A phenylalanine on a helix of NrdR, a transcriptional repressor from an Actinomycetes bacterium, lies where both helices of a 73-residue minibinder meet the protein. Beside it are a short loop bearing an aspartate and a second, partly nonpolar helix. All structures and binding outcomes described here come from computation, and none has been checked by experiment.

Target sequence: MHRFTTFERMDEVPLMITKTKGTRESFDRGKLISGVMAAAKGRPIDDDAVNALADSVEEELRLGGGGDVPSTRVGLAVLDRLRELDEVAYMRFASVYKNFDGAQDFQREAALLDKSPVS

Starting binder sequence: NKKKKKIKKILKKIVLLIELMIWFIKNKIAKVLKKGPSPEELKKFIEQIKRIIKQFIKKIKEKLRKLREALQQ

Predicted complex (target, then binder):
């Protein structure tokens, strides 16, 4: 049985994340998974779902141009997937990623969920 | 029947607010404790937590008022 993988032919451009203040870091799949797992603690979300979410987010970011990606797009991509998986995990992740200060932030975010076509 | 559905919806929103408040505060406490705060930083942090709790309680009171109204009509 012969299989060819064009591994040497397909160079993946490093996915760089740019913060609002200009700091740059490479996309860290492990960091993303850790953040999602923390938000999903105690929720009916298994490891396979979290890994699939991470793969889907990375794919979206690469298709959207790759190279340099604003950090806000990473968080929004994760939130889009969490919205489909679990509302509580979504709200928890949003509170960390968007640096919520209080209850008004949660109210604002919940209103966005209610006005979605999915609701 | 639709009155009962409305009441359940409001109750679920109240439970969600309580869960989010507790999780949010626990997360902030864990982060502050890792930093090893000074007494002055801890005092400011306690005031921040008090403010956050007040805000959540206000939202919960609004939901409770709506619940009371739904039970009457």
């Amino acid at each position: 049985m012969h299989r060819f993988t064009t591994f040497e032919r397909m160079d993946e451009v490093p996915l760089m994340i740019t913060k609002t203040k200009g700091t740059r870091e490479s996309f860290d799949r492990g960091k993303l998974i850790s953040g999602v797992m923390a938000a999903a603690k105690g929720r009916p979300i298994d490891d396979d779902a979290v890994n699939a979410l991470a793969d889907s987010v990375e794919e979206e970011l690469r298709l959207g141009g790759g190279g340099d990606v604003p950090s806000t797009r990473v968080g929004l991509a994760v939130l889009d997937r969490l919205r489909e998986l679990d509302e509580v995990a979504y709200m928890r992740f949003a509170s960390v990623y968007k640096n919520f200060d209080g209850a008004q932030d949660f109210q604002r975010e919940a209103a966005l969920l209610d006005k979605s076509p999915v609701s | 029947n639709k009155k009962k559905k409305k009441i359940k919806k409001i109750l679920k929103k109240i439970v969600l607010l309580i869960e989010l408040m507790i999780w949010f505060i626990k997360n902030k406490i864990a982060k502050v404790l890792k930093k090893g705060p000074s007494p002055e930083e801890l005092k400011k942090f306690i005031e921040q937590i008090k403010r956050i709790i007040k805000q959540f309680i206000k939202k919960i009171k609004e939901k409770l008022r709506k619940l009371r109204e739904a039970l009457q009509q």

On the binder's first helix, Leu16 rests against target Val88, Leu20 against Met91 and Phe106, and Trp23 against Arg92 and Val96. Binder Phe24 fits among target Ser95, Phe100, Asp101 and Phe106. From the second helix, Phe56 meets target Ala103 and Phe106, Gln55 hydrogen-bonds to the Ala103 backbone, and Lys59 lies along Gln107 and hydrogen-bonds to it. Substitutions are made in the binder, and each variant is built from and compared with the running best, initially this design.

The variant F24W/K28R/Q55S/F56W is predicted to weaken binding greatly. It yields no reliable bound structure, so its new contacts are unknown. Both binder phenylalanines that meet target Phe106 become bulkier, and serine may be too short to reach the Ala103 backbone as Gln55 does. Crowding is a plausible cause, but no single substitution can be blamed.

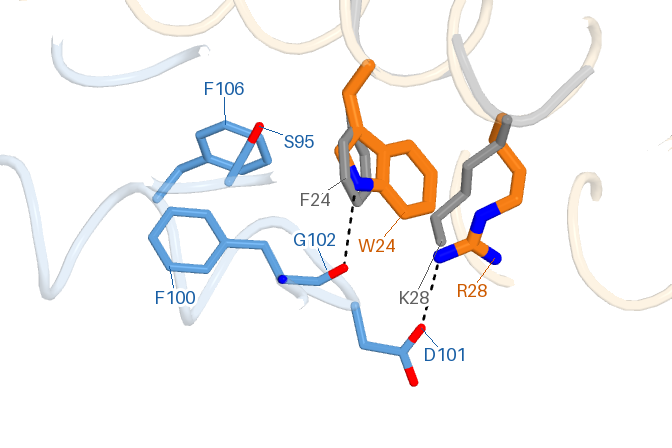
F24W and K28R near target Ser95, Phe100, Asp101 and Phe106, with old side chains in gray, new ones in orange and target residues in blue. Throughout, dashed lines are the polar contacts of just the one model drawn; the discussion ignores those that don't recur across predictions.

N27D/K28N/F56L/K59R is computed to be highly unfavorable, and the binder again cannot be placed with confidence. Binder Asn27 and Lys28 only graze target Val96 and Phe100 in the starting design, whereas Phe56 and Lys59 make firmer contacts. Leucine lacks the flat ring that covers target Ala103 and Phe106, which may account for part of the loss.

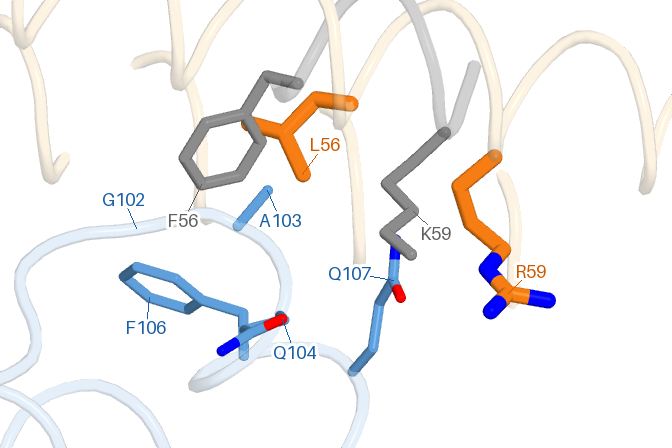
K59R and F56L beside target Ala103, Gln104, Phe106 and Gln107.

For K13E/L16M/E19D/F56Y, the prediction is much weaker binding, with no dependable model of the complex. Binder positions 13 and 19 start at the fringe of the interface, while 16 and 56 pack directly on the target. Tyrosine brings a hydroxyl toward the nonpolar Ala103 and Phe106, and methionine puts a more flexible chain by Val88. Either could be costly.

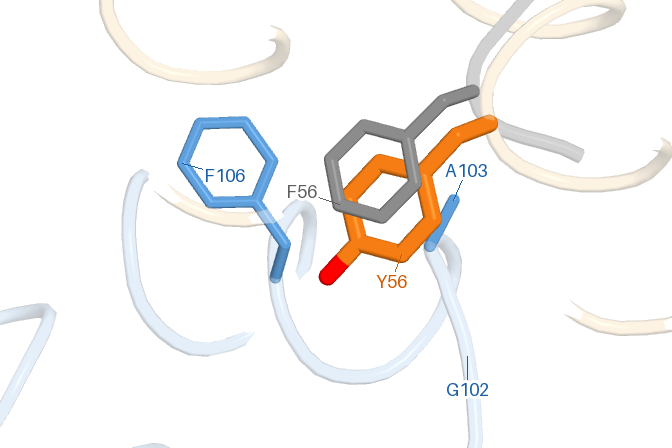
F56Y with target Gly102, Ala103 and Phe106.

The single substitution K28L is computed to be strongly unfavorable and leaves the binding geometry uncertain. Binder Lys28 merely brushes target Phe100, so the starting contacts do not explain an effect this large. Leucine might seem a natural neighbor for an aromatic ring, but it cannot donate a side-chain hydrogen bond to the loop's backbone as lysine could.

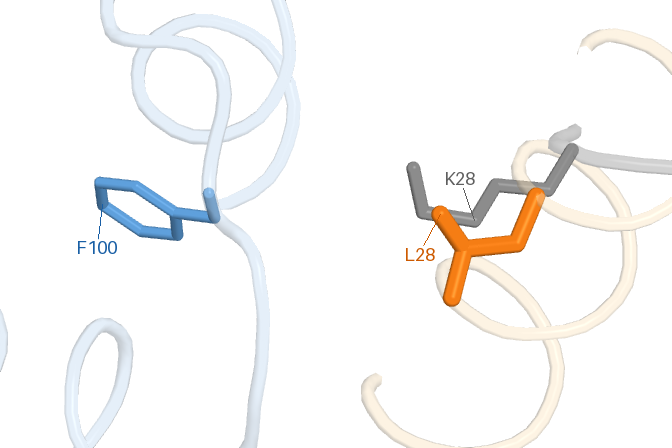
K28L next to target Phe100.

Q55E/L71I is predicted to strengthen binding and becomes the running best. Binder Glu55 retains the hydrogen bond to the target's Ala103 backbone, and position 71 has no lasting target contact before or after. The gains appear at unchanged residues: binder Arg51 now forms a salt bridge with target Asp101 and a hydrogen bond to its backbone, and Lys59 also rests on Gln104. Glu55, one helical turn from Arg51, may help orient the arginine, although its effect is not separated from that of Ile71.

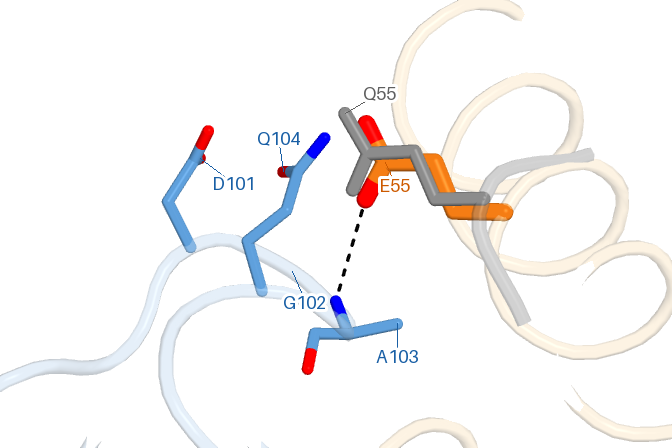
Q55E alongside target Asp101, Gly102, Ala103 and Gln104.

Introducing L20N weakens predicted binding sharply. Binder Leu20 spans target Met91 and Phe106, whereas asparagine keeps only Phe106. The two residues are similar in size, so the likely problem is polarity: an amide gives up hydrogen bonds to water and finds little to replace them among these hydrocarbon-rich side chains.

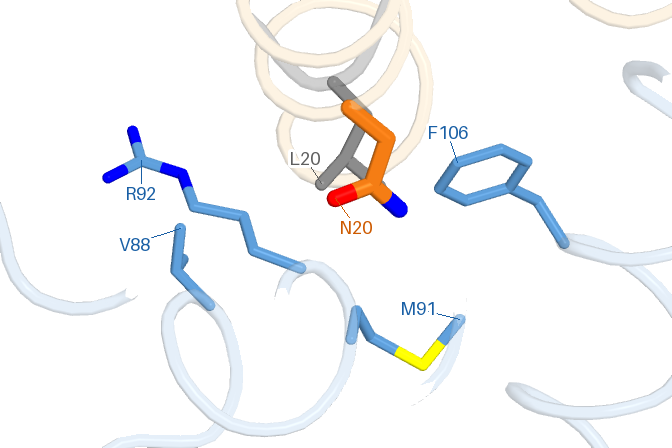
L20N among target Val88, Met91, Arg92 and Phe106.

R51A is computed to be unfavorable, though less severely. Alanine can form neither the salt bridge with target Asp101 nor the hydrogen bond to its backbone. Binder Glu55 settles against target Gly102 and Ala103 and gains a hydrogen bond to the Gln104 backbone, but this apparently falls short of compensating. Because it stands alone, this substitution supports a real contribution from the arginine in the model.

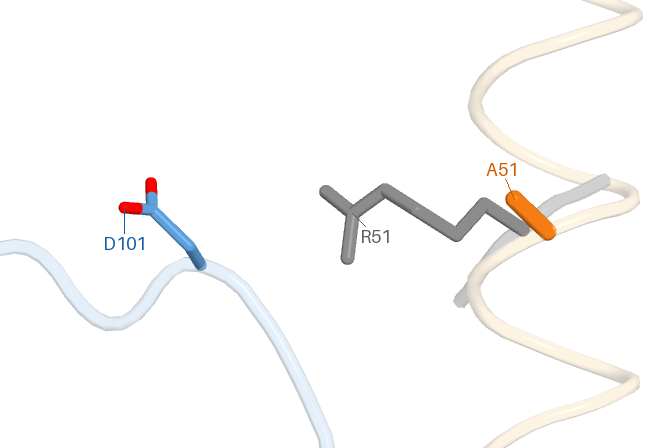
R51A opposite target Asp101.

A large predicted weakening of binding follows from K9R/R51S/E55M/K59M, for which no credible complex emerges. Binder position 9 starts clear of the target, but the other substitutions remove the groups that bond to target Asp101, Ala103 and Gln107. Stripping so much polar chemistry from the second helix at once probably leaves it poorly anchored.

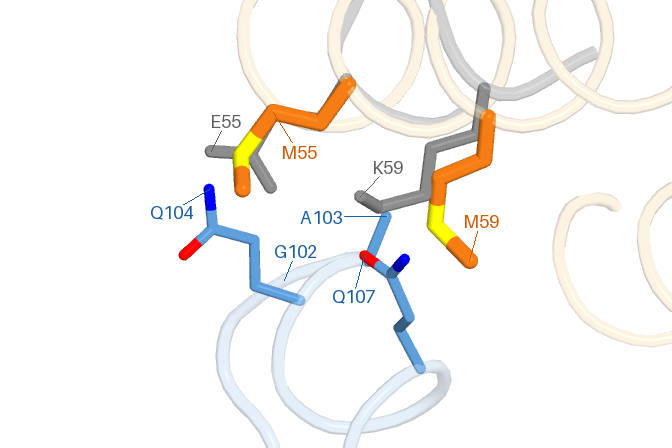
K59M and E55M near target Gly102, Ala103, Gln104 and Gln107.

The pair K9Y/W23Y is computed to be very unfavorable. Binder position 9 stays away from the target, while Tyr23 keeps the tryptophan's contact with target Arg92 but loses Val96. Binder Phe24 also shifts from target Ser95 toward Gly102, and a new salt bridge from binder Lys13 to target Glu87 does not make up the difference. The smaller ring at 23 is the likelier cause, since it seems unable to cover what the indole does.

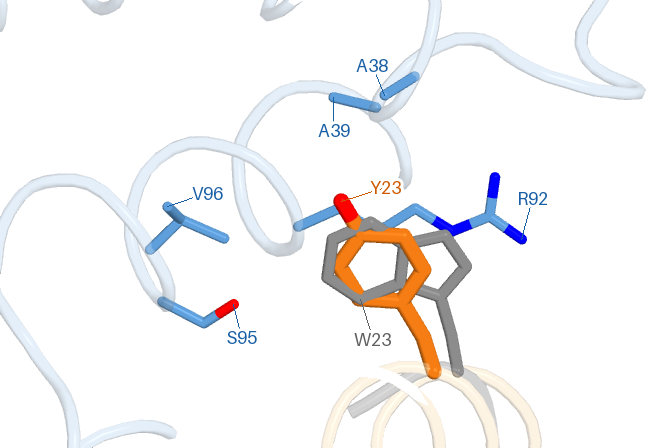
W23Y with target Ala38, Arg92, Ser95 and Val96.

N27D/R51K/E55D/F56M is predicted to weaken binding substantially. Binder Asp27, like the asparagine, only skims target Val96. Lys51 and Asp55 preserve their charges yet lose their hold on target Asp101 and Ala103, suggesting that reach and geometry matter as well as charge. Met56 makes only glancing contact where the phenylalanine packed firmly, and binder Phe24 loses touch with Asp101.

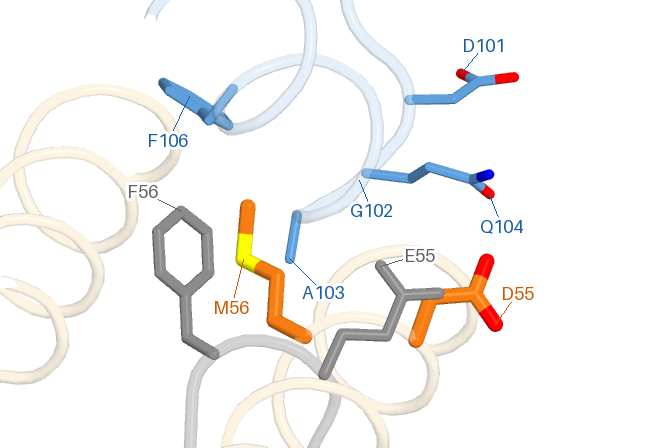
F56M and E55D by target Asp101, Gly102, Ala103 and Phe106.

On its own, W23D is computed to be highly unfavorable, and no bound arrangement is trustworthy. An aspartate might be expected to pair with target Arg92, but binder Trp23 uses that residue, together with Val96, as a packing surface. A short carboxylate offers almost none of the indole's area.

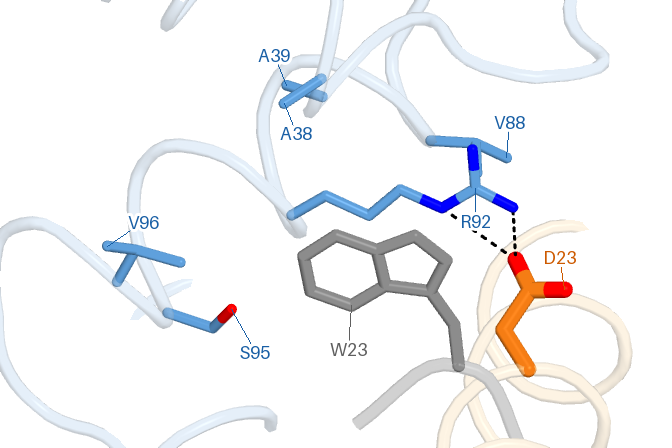
W23D facing target Val88, Arg92, Ser95 and Val96.

Combining the same substitution with another, in E19Q/W23D, also gives far weaker predicted binding and an unresolved complex. In the running best, binder Glu19 forms salt bridges with target Arg43 and Arg92, which neutral glutamine cannot do. Since W23D alone is already so damaging, however, the variant says little about position 19.

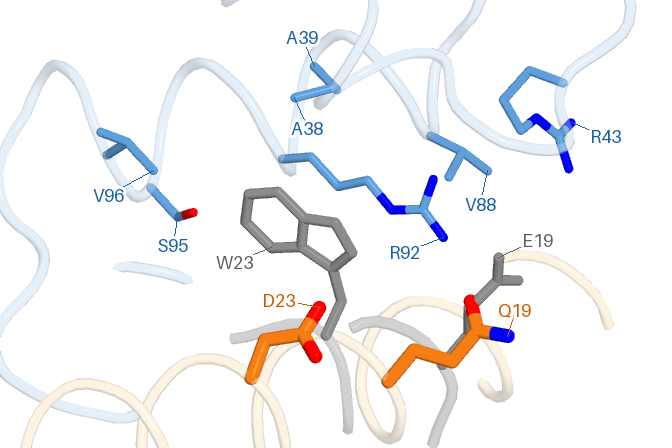
W23D and E19Q near target Arg43, Val88, Arg92 and Val96.

F56D is predicted to weaken binding by a wide margin. The aspartate hydrogen-bonds to the target's Ala103 backbone but gives up the ring's packing on Ala103 and Phe106. The binder shifts, bringing its Leu17 onto those residues and its Met21 onto target Gly102, while Arg51 and Glu55 lose their bonds to Asp101 and Ala103. Phe56 thus appears to hold neighboring polar groups in register as well as covering nonpolar surface.

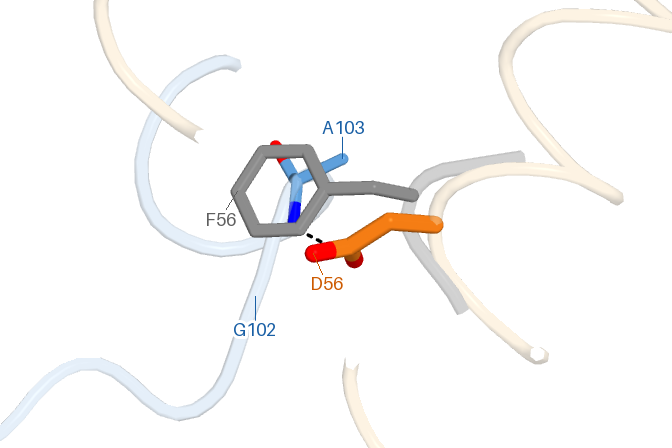
F56D with target Gly102 and Ala103, the old binder superimposed on the new pose.

The substitution N27Y is computed to be favorable, and it joins Q55E/L71I in the running best. Binder Asn27 scarcely reaches target Val96, whereas tyrosine packs against it, one turn along the helix from Trp23. The larger ring probably extends the nonpolar cover of this valine, enough to outweigh the loss of contact between binder Lys59 and target Gln104.

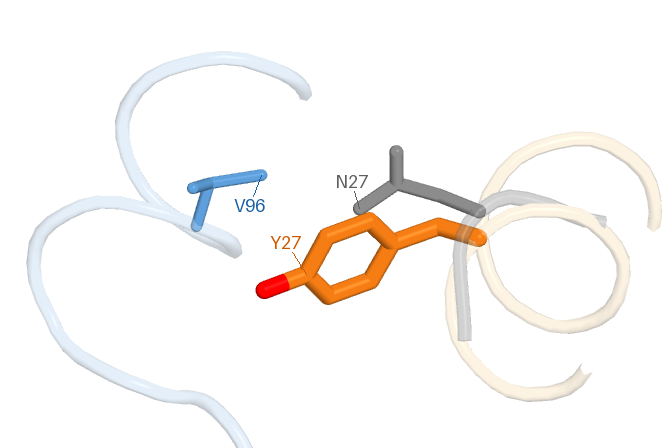
N27Y beside target Val96.

With F24Y/Q48E, binding is predicted to weaken markedly. Binder Tyr24 still packs on target Ser95 and Phe106, but trades packing on Phe100 and Asp101 for a hydrogen bond to the Phe100 backbone. Binder Lys28, which bonds to that backbone in the running best, no longer does so, perhaps displaced by the hydroxyl. Meanwhile, Glu48 loses the hydrogen bond that Gln48 makes to target Asp101, and the two acids may repel. Either substitution could be responsible.

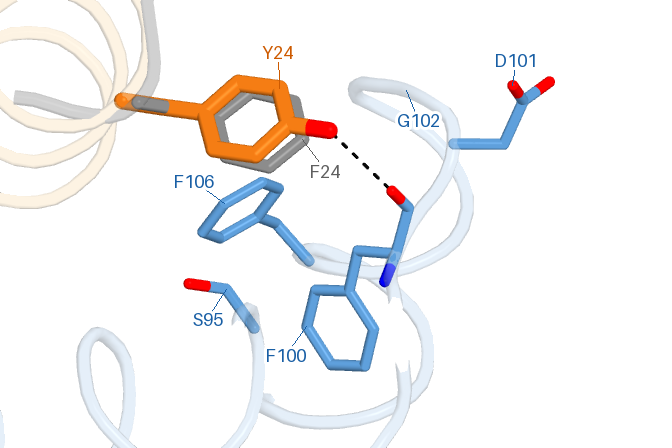
F24Y amid target Ser95, Phe100, Asp101 and Phe106.

K5R/K12M/E19I/K59L is predicted to strengthen binding, and all four substitutions are kept. Binder positions 5 and 12 make no persistent target contact in either form. Ile19 exchanges a salt bridge with target Arg43 for light contact with Val88 and Arg92, while Leu59 keeps the lysine's packing on Ala103 and Gln107 without its hydrogen bond. Nonpolar residues may suit these edges, but the contacts do not clearly explain the gain, and no one substitution can be credited.

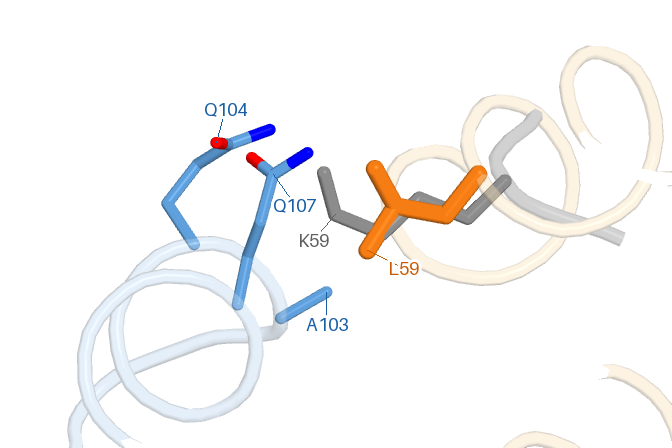
K59L against target Ala103, Gln104 and Gln107.

This last variant is the best overall. It carries K5R/K12M/E19I/N27Y/Q55E/K59L/L71I, has a confidently modelled interface, and is predicted to bind much more strongly than the starting design.

Final binder sequence: NKKKRKIKKILMKIVLLIILMIWFIKYKIAKVLKKGPSPEELKKFIEQIKRIIKEFIKLIKEKLRKLREAIQQ

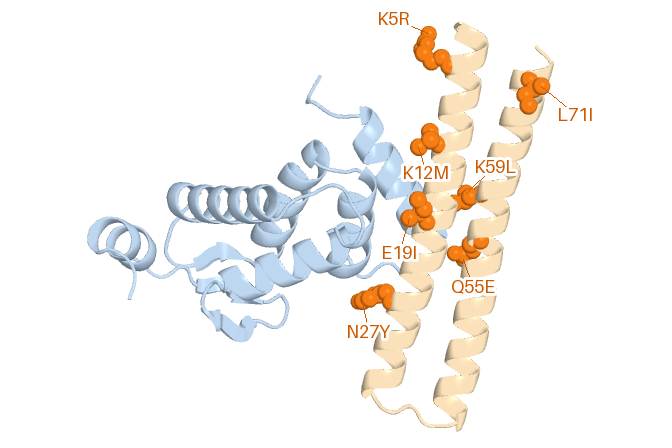
The final complex, with the target in pale blue, the binder in pale orange and side chains that differ from the start as orange spheres.

For this target, the predictions favor a nonpolar core around Phe106, supplied by binder Leu20, Phe24 and Phe56. Next to it, they favor the broad indole of Trp23 across target Arg92 and Val96, with Tyr27 adding cover on the valine and Leu16 resting on Glu87 and Val88. The evidence is most direct at binder positions 20, 23, 27 and 56, each of which is changed alone.

At the target's loop, the predictions favor long polar side chains: binder Arg51 and Gln48 for Asp101, Lys28 for the Phe100 backbone, and Glu55 for the backbone of nearby Ala103. Binder positions 19 and 59 can accommodate branched nonpolar residues, at least in combination. The changes to avoid are small polar or acidic residues in the core, leucine at 28 and loss of the arginine at 51. Even swaps among aromatic residues at 23, 24 and 56 call for caution, since every variant containing one is computed to be strongly unfavorable.